# Substitutions in an antibody Fv directed at an acyl carrier protein

The target is an acyl carrier protein from Cytophagales, a member of the family that carries growing acyl chains during fatty acid synthesis. The site comprises its C-terminal helix and tail, together with neighboring helices and loops.

Target sequence: MIVTNKAIEKEVIRIISRTKEIKPTRLQAEARLSQDFGFDTLDLVDIILELEKNFGITIPDEVPINTVGDFIDYVASNTMRAAC

Starting Fv: VH: QVQLVESGGGVVQPGRSLRLSCAASGFTSSNDVMHWVRQAPGKGLEWVAVIWPKYGATSYIESVKGRFTISRDNSKNTLYLQMNSLRVEDTAVYYCALVILGVEKQSSNWGQGTLVTVSS VL: DVVMTQSPLSLAVTLGQPASISCRSTQSLVSKYGISYVNWFQQRPGQSPRRLIYKVSILDSGVPDRFSGSESGTDFTLKISRVEAEDVGLYYCMQGGELQPTFGQGTKVEIK

Folding the sequences together gives this model.
Amino acid sequence: MIVTNKAIEKEVIRIISRTKEIKPTRLQAEARLSQDFGFDTLDLVDIILELEKNFGITIPDEVPINTVGDFIDYVASNTMRAAC
Amino acid sequence: QVQLVESGGGVVQPGRSLRLSCAASGFTSSNDVMHWVRQAPGKGLEWVAVIWPKYGATSYIESVKGRFTISRDNSKNTLYLQMNSLRVEDTAVYYCALVILGVEKQSSNWGQGTLVTVSS
Amino acid sequence: DVVMTQSPLSLAVTLGQPASISCRSTQSLVSKYGISYVNWFQQRPGQSPRRLIYKVSILDSGVPDRFSGSESGTDFTLKISRVEAEDVGLYYCMQGGELQPTFGQGTKVEIK
């Protein structure tokens, strides 16, 4: 199954941008959620819940999420596999 | 009630083309993905192609790449499979399948299938 | 390519008794996040397939709870706790963890 990372990346960035009111251009894959945006646990839960709702997936607590790219990688991996 | 109805199957010679349709109804828009799965007479299931309309993404099994094109008309909620350069080994019942993703539960539905016979 | 191998290929079961079907993959299907994408499908005689189970053990909507799924390493199992007459048909496992999904060859379940 070939789903372009670009399409999923764009949607993840759009959701984070909408949820936390951050310009999409600041949401580079290497951007660190805590250090670069000051996100706390509640901020991460808000983003996780919106991503789960939008993609129809579950993001378990044990998944290490430290950067914007970590969200993109998890969502891309699980969305491509969950569609079957 | 979700309903999927395939059509467009028939008997064709090798090298010819067919277009299959799958008319979908009875669901509201959500995270949905549509597949083509085929079953040669007396044989098992083989996944053929998928379209994920929300992301504009498609994928195919290797044996049909370059010959088959999956597409969806969102205004008619109809899935298509354009099959070019047909081969005898493409002979099968072709099923349309819908997967609706969800956090708690997914659902899936299948059509009744349409027979494609490729023979000289 | 991931090959899914089912056993047995044919199974005759007495009504009300349990049934078990195995599926083995040629490689690990567990993602780096600990999730396996293995599904089970049923095809009753003369009918279209339907999905019974996704992600190893989660029942699809409307599927009765006498069906269950499990994994151990590269082995995956579908169980029917008490076989009913409507359970006759073909059963397929499928992996969705790699780029191109692949089905097992099928197991025919009959009532003896």
């Amino acid at each position: 199954m070939i789903v372009t990372n670009k399409a999923i990346e764009k949607e993840v960035i759009r959701i984070i941008s909408r949820t936390k009111e951050i310009k999409p251009t600041r949401l580079q894959a290497e951007a660190r959620l805590s250090q670069d945006f000051g996100f706390d646990t509640l901020d991460l839960v808000d983003i996780i819940l919106e991503l789960e709702k939008n993609f129809g997936i579950t993001i378990p607590d044990e998944v290490p999420i430290n950067t914007v790219g970590d969200f993109i990688d998890y969502v891309a991996s699980n969305t491509m596999r969950a569609a079957c | 009630q979700v309903q999927l109805v395939e059509s467009g199957g028939g008997v064709v010679q090798p090298g010819r083309s067919l277009r299959l349709s799958c008319a979908a109804s009875g669901f509201t828009s959500s995270n949905d993905v549509m597949h083509w799965v085929r079953q040669a007479p007396g044989k098992g299931l083989e996944w053929v192609a998928v379209i994920w309309p929300k992301y504009g993404a498609t994928s195919y099994i290797e044996s049909v790449k370059g010959r088959f094109t999956i597409s969806r008309d969102n205004s008619k909620n109809t899935l298509y499979l354009q099959m070019n350069s047909l081969r005898v080994e493409d002979t099968a019942v072709y099923y349309c399948a819908l997967v609706i993703l969800g956090v708690e539960k997914q659902s899936s539905n299948w059509g009744q299938g349409t027979l494609v016979t490729v023979s000289s | 390519d991931v090959v899914m191998t089912q056993s047995p290929l044919s199974l005759a079961v007495t009504l009300g008794q349990p049934a078990s079907i195995s599926c083995r993959s040629t490689q690990s299907l567990v993602s780096k996040y600990g999730i396996s994408y293995v599904n089970w499908f049923q095809q009753r005689p003369g009918q279209s397939p339907r999905r019974l189970i996704y992600k190893v053990s989660i029942l699809d909507s409307g599927v009765p709870d006498r069906f269950s799924g499990s994994e151990s390493g590269t082995d995956f199992t579908l169980k029917i706790s008490r076989v009913e007459a409507e359970d006759v048909g073909l059963y397929y496992c499928m992996q969705g963890g790699e780029l191109q999904p692949t089905f097992g060859q099928g197991t025919k379940v009959e009532i003896k």

All structures and binding effects here are computed, not measured, and may be mistaken. Each round modifies the best design so far, the incumbent, which stays in place unless a variant improves on it. Numbering is sequential along each chain and follows no antibody scheme.

## Round 1

Consider L to E at heavy-chain position 101, which is predicted to worsen binding. This CDR-H3 leucine lightly brushes target F55, G56, A82 and A83, whereas the glutamate variant cannot be placed reliably. These uncharged surroundings probably offer a carboxylate little in return for shedding its water.

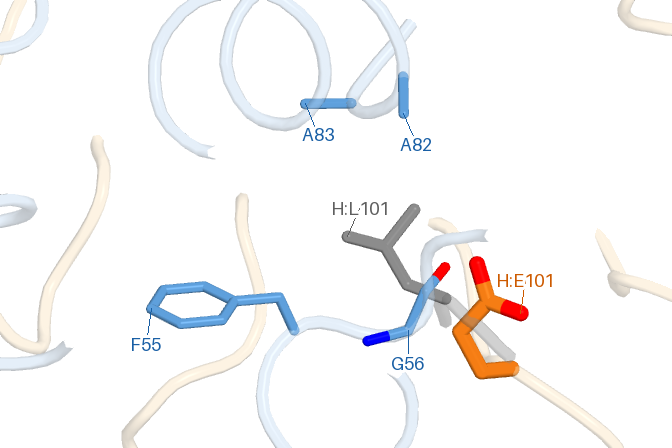
Heavy-chain L (gray) to E (orange) at position 101, overlaid on the incumbent's pose beside target F55, G56, A82 and A83 (blue). The close-ups each come from a single predicted structure, whose polar contacts are dashed; the discussion ignores those that don't recur across predictions.

## Round 2

For W to F at heavy-chain position 52, the predicted effect is strongly unfavorable. The CDR-H2 tryptophan rests against target T79 and M80, and with phenylalanine no dependable complex emerges. Aromaticity alone seems insufficient: the smaller ring lacks both the breadth of the indole and its hydrogen-bond donor.

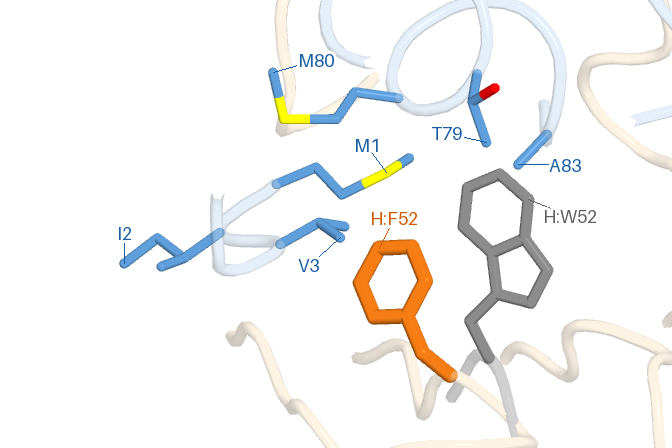
Heavy-chain W to F at position 52, overlaid on the incumbent's pose near target T79, M80 and A83.

## Round 3

Compared with the incumbent, the binder carrying Y to F at light-chain position 37 and G to S at light-chain position 96 gains predicted affinity. In CDR-L1, phenylalanine gives up the tyrosine's hydrogen bond to target N78 but lies against N78 and R81. In CDR-L3, where glycine hardly meets the target, serine hydrogen-bonds to the R81 backbone and contacts A83.

Heavy-chain S108 also replaces light-chain R51 as a partner for the target C84 backbone. A better hold on the tail may explain the gain, though neither substitution is tested alone. Both are carried forward.

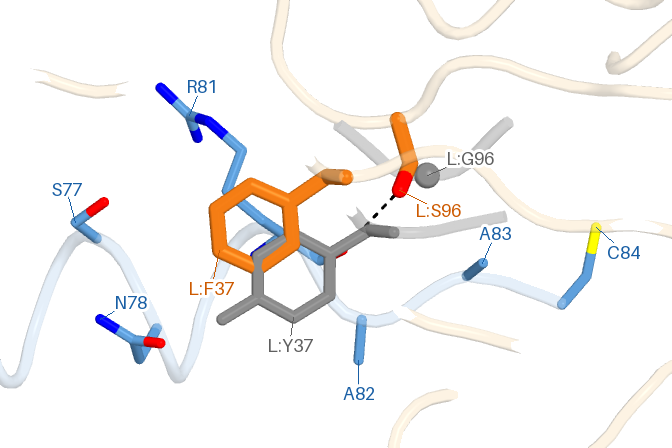
Light-chain Y to F at position 37 and G to S at position 96, with target N78, R81 and A83.

## Round 4

Applied together, Y to F at light-chain position 33 and G to S at light-chain position 97 yield a binder predicted to be tighter. The CDR-L1 ring keeps its contacts with target V63, D73 and Y74 and adds P64 and D70, while light-chain K32 comes against D73. Serine preserves the glycine's backbone hydrogen bond to target R81. The ring may settle more closely without its hydroxyl, but the credit cannot be divided, and both substitutions join the incumbent.

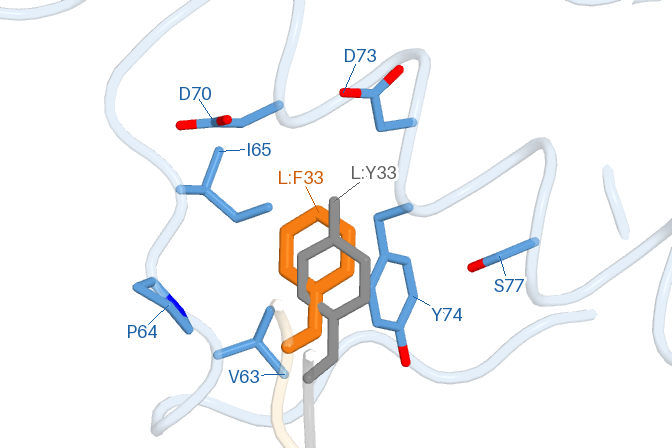
Light-chain Y to F at position 33, with target V63, P64, D70, D73 and Y74.

## Round 5

With M to E at light-chain position 94 and S to E at light-chain position 96, modelled binding drops sharply. Both original residues contact target A83, and the serine also bonds to the R81 backbone. The variant has no well-defined binding mode. Burying two neighboring carboxylates beside the tail is probably too costly, even with an arginine nearby.

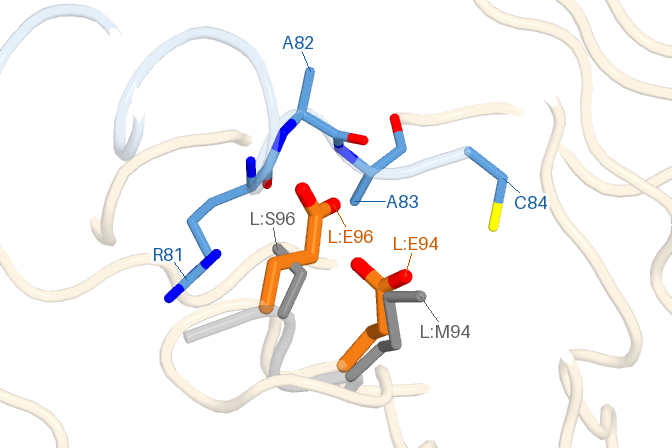
Light-chain M to E at position 94 and S to E at position 96, overlaid on the incumbent's pose beside target R81 through C84.

## Round 6

Were the binder to take on Y to P at heavy-chain position 55 and S to L at heavy-chain position 108, the expected result would be a large loss of binding. The tyrosine covers target A7, I8 and F55, and the serine bonds to the C84 backbone. The variant's placement is uncertain. Proline removes an aromatic surface and may distort CDR-H2, while leucine adds bulk and lacks a hydroxyl; either could be responsible.

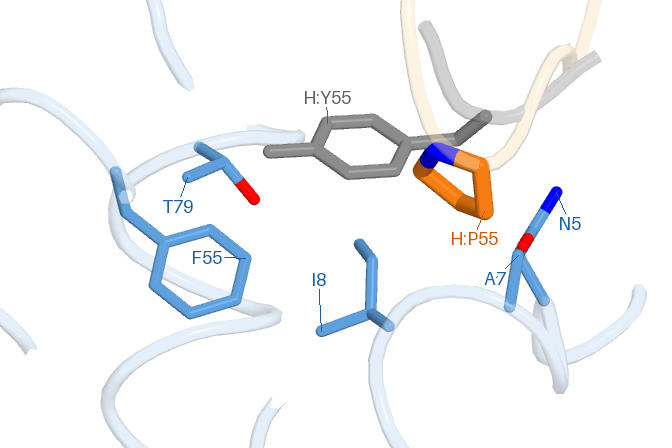
Heavy-chain Y to P at position 55, overlaid on the incumbent's pose near target A7, I8 and F55.

## Round 7

Consider F to V at light-chain position 37 with S to D at light-chain position 97, a pair predicted to weaken binding greatly. The phenylalanine spans target S77, N78 and R81, and the serine's backbone bonds to R81. No reliable complex is obtained for the variant. Valine is plausibly too short to replace the ring, although the aspartate may also contribute.

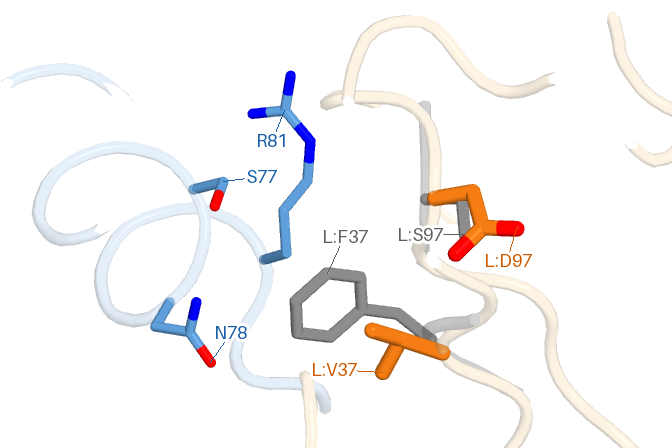
Light-chain F to V at position 37 and S to D at position 97, overlaid on the incumbent's pose with target S77, N78 and R81.

## Round 8

For G to T at heavy-chain position 56, the prediction is essentially no effect. Neither residue makes a lasting target contact from this part of CDR-H2, so the added side chain apparently has nothing to engage. Glycine stays.

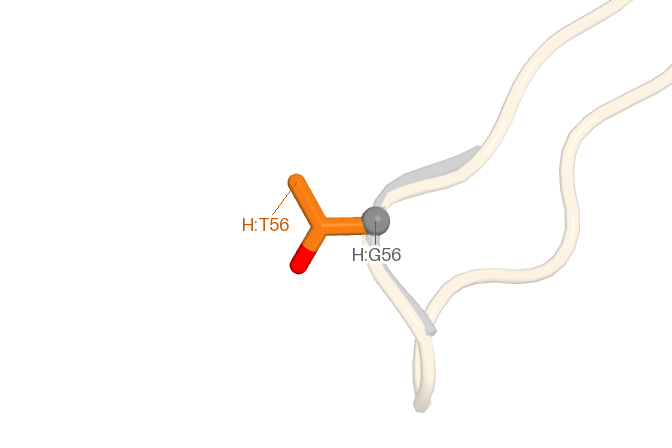
Heavy-chain G to T at position 56, with no target residue near enough to show.

## Round 9

Relative to the incumbent, the binder carrying H to V at heavy-chain position 35 and S to E at light-chain position 97 shows a large loss of predicted affinity. The histidine bonds to the target A82 backbone and contacts C84. The variant binds in a different arrangement: valine meets target I2, and glutamate forms hydrogen bonds with N5 and K6 and a salt bridge with K6. These new interactions apparently fail to compensate for the original hold on the tail.

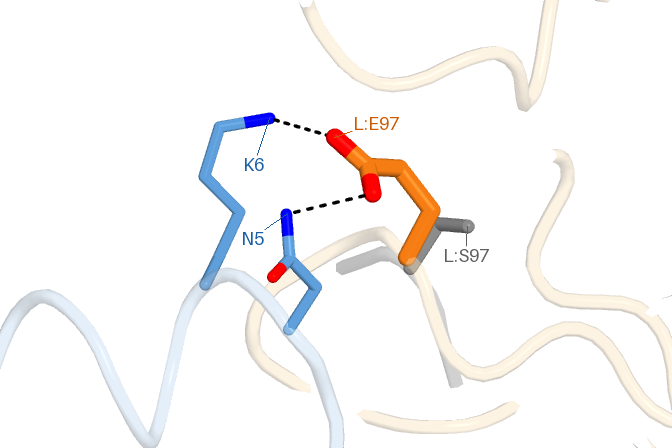
Light-chain S to E at position 97 beside target N5 and K6, with the incumbent overlaid on the new pose.

## Round 10

W to G at heavy-chain position 52 and Y to F at heavy-chain position 55, applied together, yield a far looser predicted binder. The tryptophan bonds to the target T79 backbone and lies against M80, which glycine only grazes. The new phenylalanine retains just a faint contact with target A7. Although heavy-chain A57 now meets M80, other contacts with target G56, Y74 and A83 disappear. Round 2 makes the missing indole a likely cause, without clearing the other substitution.

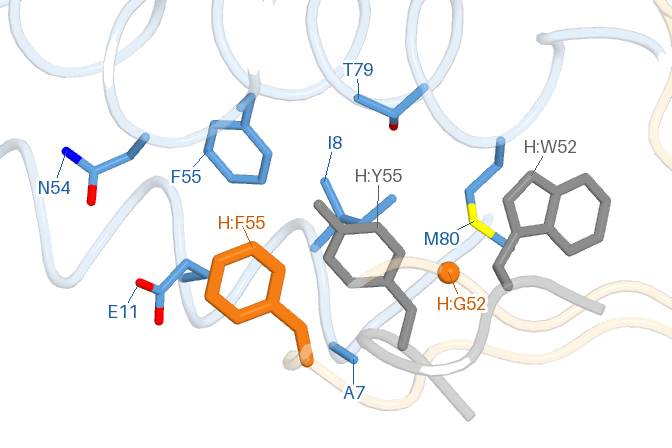
Heavy-chain W to G at position 52 and Y to F at position 55, with target A7, I8, F55, T79 and M80.

## Round 11

With L to S at heavy-chain position 101, computed binding falls steeply. In this incumbent the leucine sits against target G56 and T79, whereas serine scarcely reaches G56. Heavy-chain N31 also loses target N54 and F55, and heavy-chain V37 loses C84. Together with round 1, this suggests that nonpolar bulk here helps seat the wider interface.

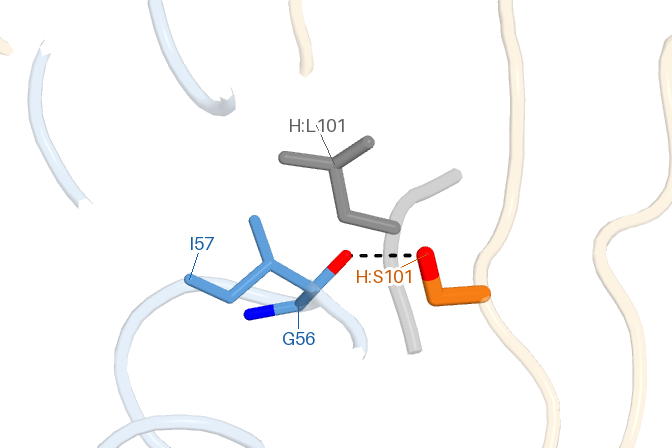
Heavy-chain L to S at position 101 near target G56 and I57, with the incumbent overlaid on the new pose.

## Round 12

Were the binder to take on S to D at light-chain position 31, the predicted result would be improved binding. The CDR-L1 serine has no persistent target contact, but aspartate forms a hydrogen bond with target S77 and a salt bridge with R81. The carboxylate probably helps because it finds both a donor and an opposite charge without sacrificing a contact. The substitution is carried forward.

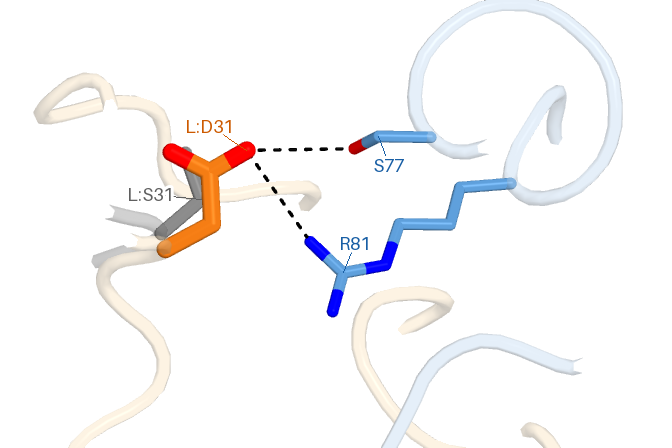
Light-chain S to D at position 31, with target S77 and R81.

## Round 13

Consider V to P at heavy-chain position 103, which is expected to leave binding about the same. Side-chain contact shifts from target E52 to G56, while the CDR-H3 backbone keeps its hydrogen bond to target T58. The exchange appears even, and valine is retained.

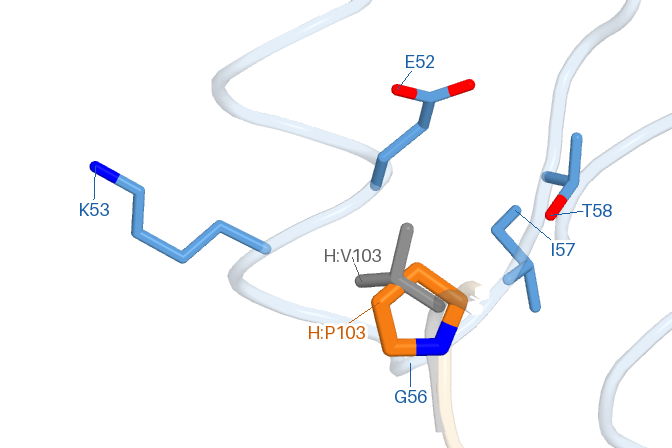
Heavy-chain V to P at position 103, with target E52, G56 and T58.

## Round 14

For D to N at heavy-chain position 32 with E to Q at light-chain position 98, the computed effect is unfavorable. Neither acid steadily contacts the target, and of the amides only glutamine grazes it, at R81. Light-chain M94 and S96 both lose contact with target A83. The substituted residues' own contacts do not explain the result, which may be indirect.

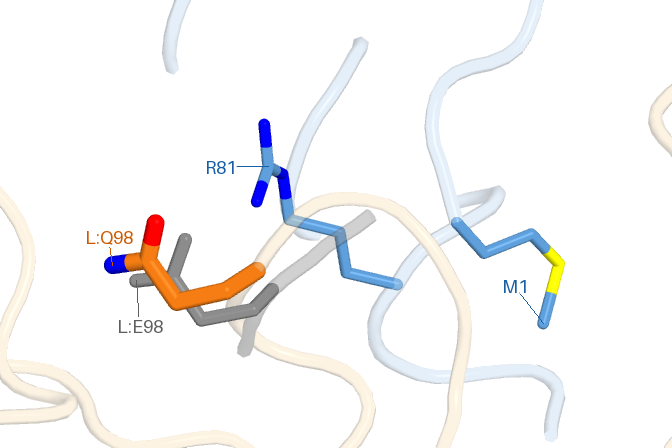
Light-chain E to Q at position 98, with target M1 and R81.

## Round 15

Against the incumbent, the binder carrying K to I at heavy-chain position 54 and A to K at heavy-chain position 57 loses predicted affinity. Isoleucine trades a hydrogen bond to the target N54 backbone for contact with I8 and F55. The new lysine reaches target M80, and heavy-chain W52 bonds to that residue's backbone, but heavy-chain Y55 loses target F55. The added contacts seem worth less than those they displace.

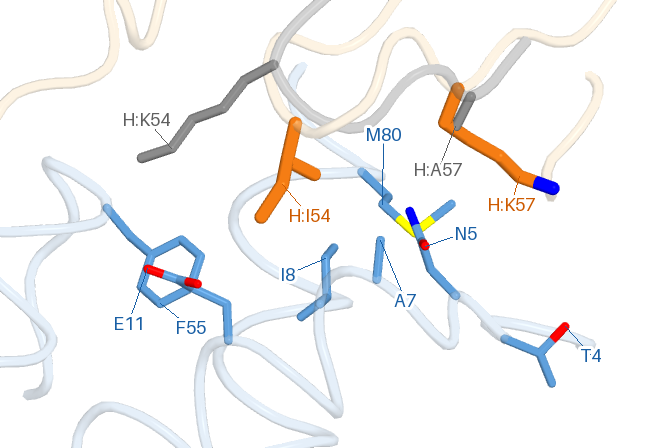
Heavy-chain K to I at position 54 and A to K at position 57, with target I8, F55 and M80.

## Round 16

Y to S at heavy-chain position 55 and S to Q at light-chain position 97, applied to this binder, yield looser modelled binding. Glutamine maintains the backbone hydrogen bond to target R81, but serine only skims A7 where tyrosine covers A7, I8 and F55. Uncovering this nonpolar patch is the likelier cause, despite a new bond from heavy-chain W52 to the target M80 backbone.

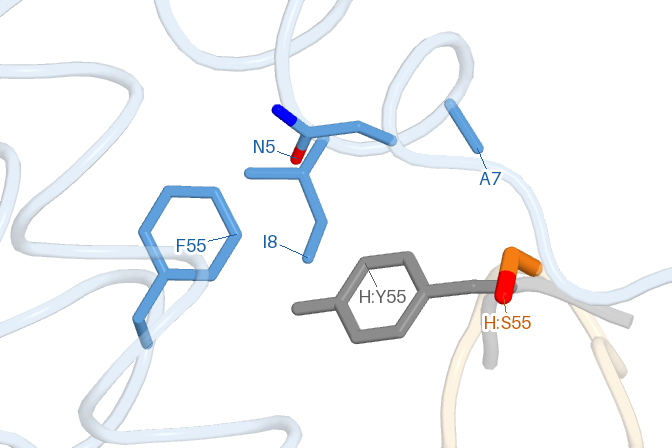
Heavy-chain Y to S at position 55, with target A7, I8 and F55.

## Round 17

With S to D at heavy-chain position 108 and L to H at light-chain position 99, predicted binding drops markedly. Aspartate loses the serine's hydrogen bond to the target C84 backbone, and histidine exchanges the leucine's contact with target V3 for a glancing one with M1. Heavy-chain contacts around target N54, F55 and the tail also rearrange. Repulsion between aspartate and the target's C-terminus is one possible cause, and lost nonpolar contact another.

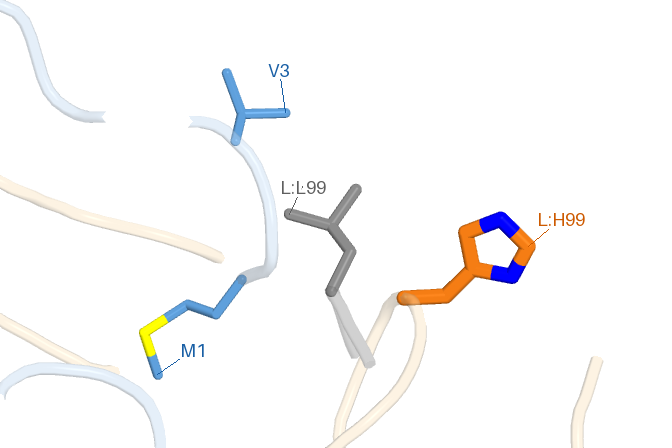
Light-chain L to H at position 99, with target M1 and V3.

## Round 18

Were the binder to take on S to N at light-chain position 97, predicted binding would be little changed. The hydrogen bond to target R81 persists, presumably because it uses the binder's backbone and asks little of the side chain. Serine stays.

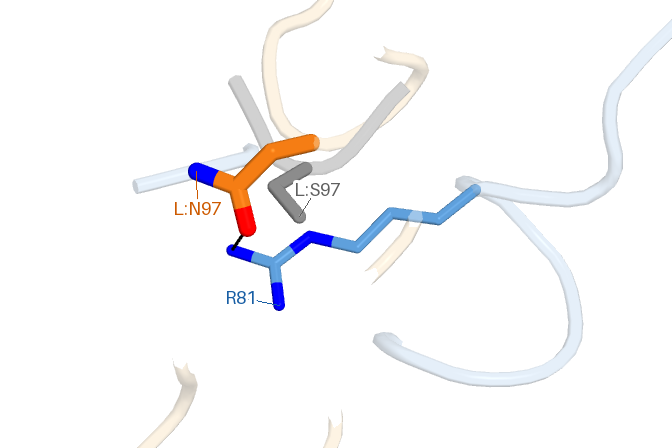
Light-chain S to N at position 97, with target R81.

## The resulting design

The best design is the incumbent from round 12, predicted to bind far better than the starting Fv. Its substitutions are all in the light chain: S to D at position 31, Y to F at positions 33 and 37, and G to S at positions 96 and 97.

Final Fv: VH: QVQLVESGGGVVQPGRSLRLSCAASGFTSSNDVMHWVRQAPGKGLEWVAVIWPKYGATSYIESVKGRFTISRDNSKNTLYLQMNSLRVEDTAVYYCALVILGVEKQSSNWGQGTLVTVSS VL: DVVMTQSPLSLAVTLGQPASISCRSTQSLVDKFGISFVNWFQQRPGQSPRRLIYKVSILDSGVPDRFSGSESGTDFTLKISRVEAEDVGLYYCMQSSELQPTFGQGTKVEIK

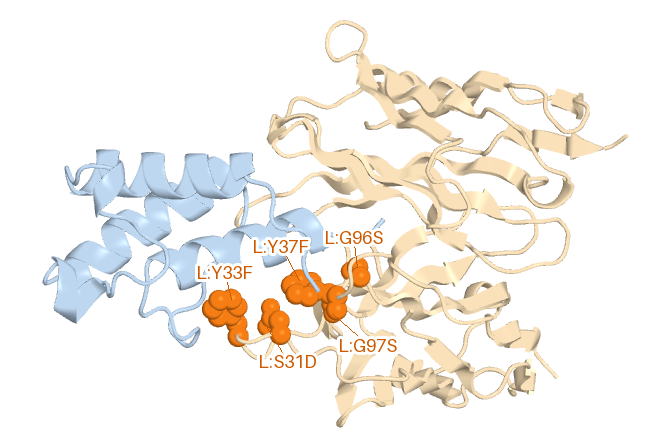
The final complex, with the target pale blue, the binder pale orange and the substituted side chains as orange spheres.

## What the target asks of a binder

The predictions favor enclosing the target's tail with uncharged side chains and hydrogen-bonding to its backbone, as heavy-chain H35 and S108 and light-chain S96 do. Along the adjoining helix they favor phenylalanines at light-chain positions 33 and 37, each introduced with a partner substitution, and aspartate at light-chain position 31, facing target S77 and R81. On the heavy chain they favor tryptophan at position 52, leucine's nonpolar bulk at 101 and, less directly established, tyrosine at 55.

They disfavor shrinking these large side chains or placing acids against the tail, as at light-chain positions 94 and 96 or heavy-chain positions 101 and 108, though much of that evidence comes from paired substitutions. Heavy-chain positions 56 and 103 and light-chain position 97 tolerate the single substitutions tried, without gain. Added charge is favored where it meets a complementary partner and leaves the existing contacts intact.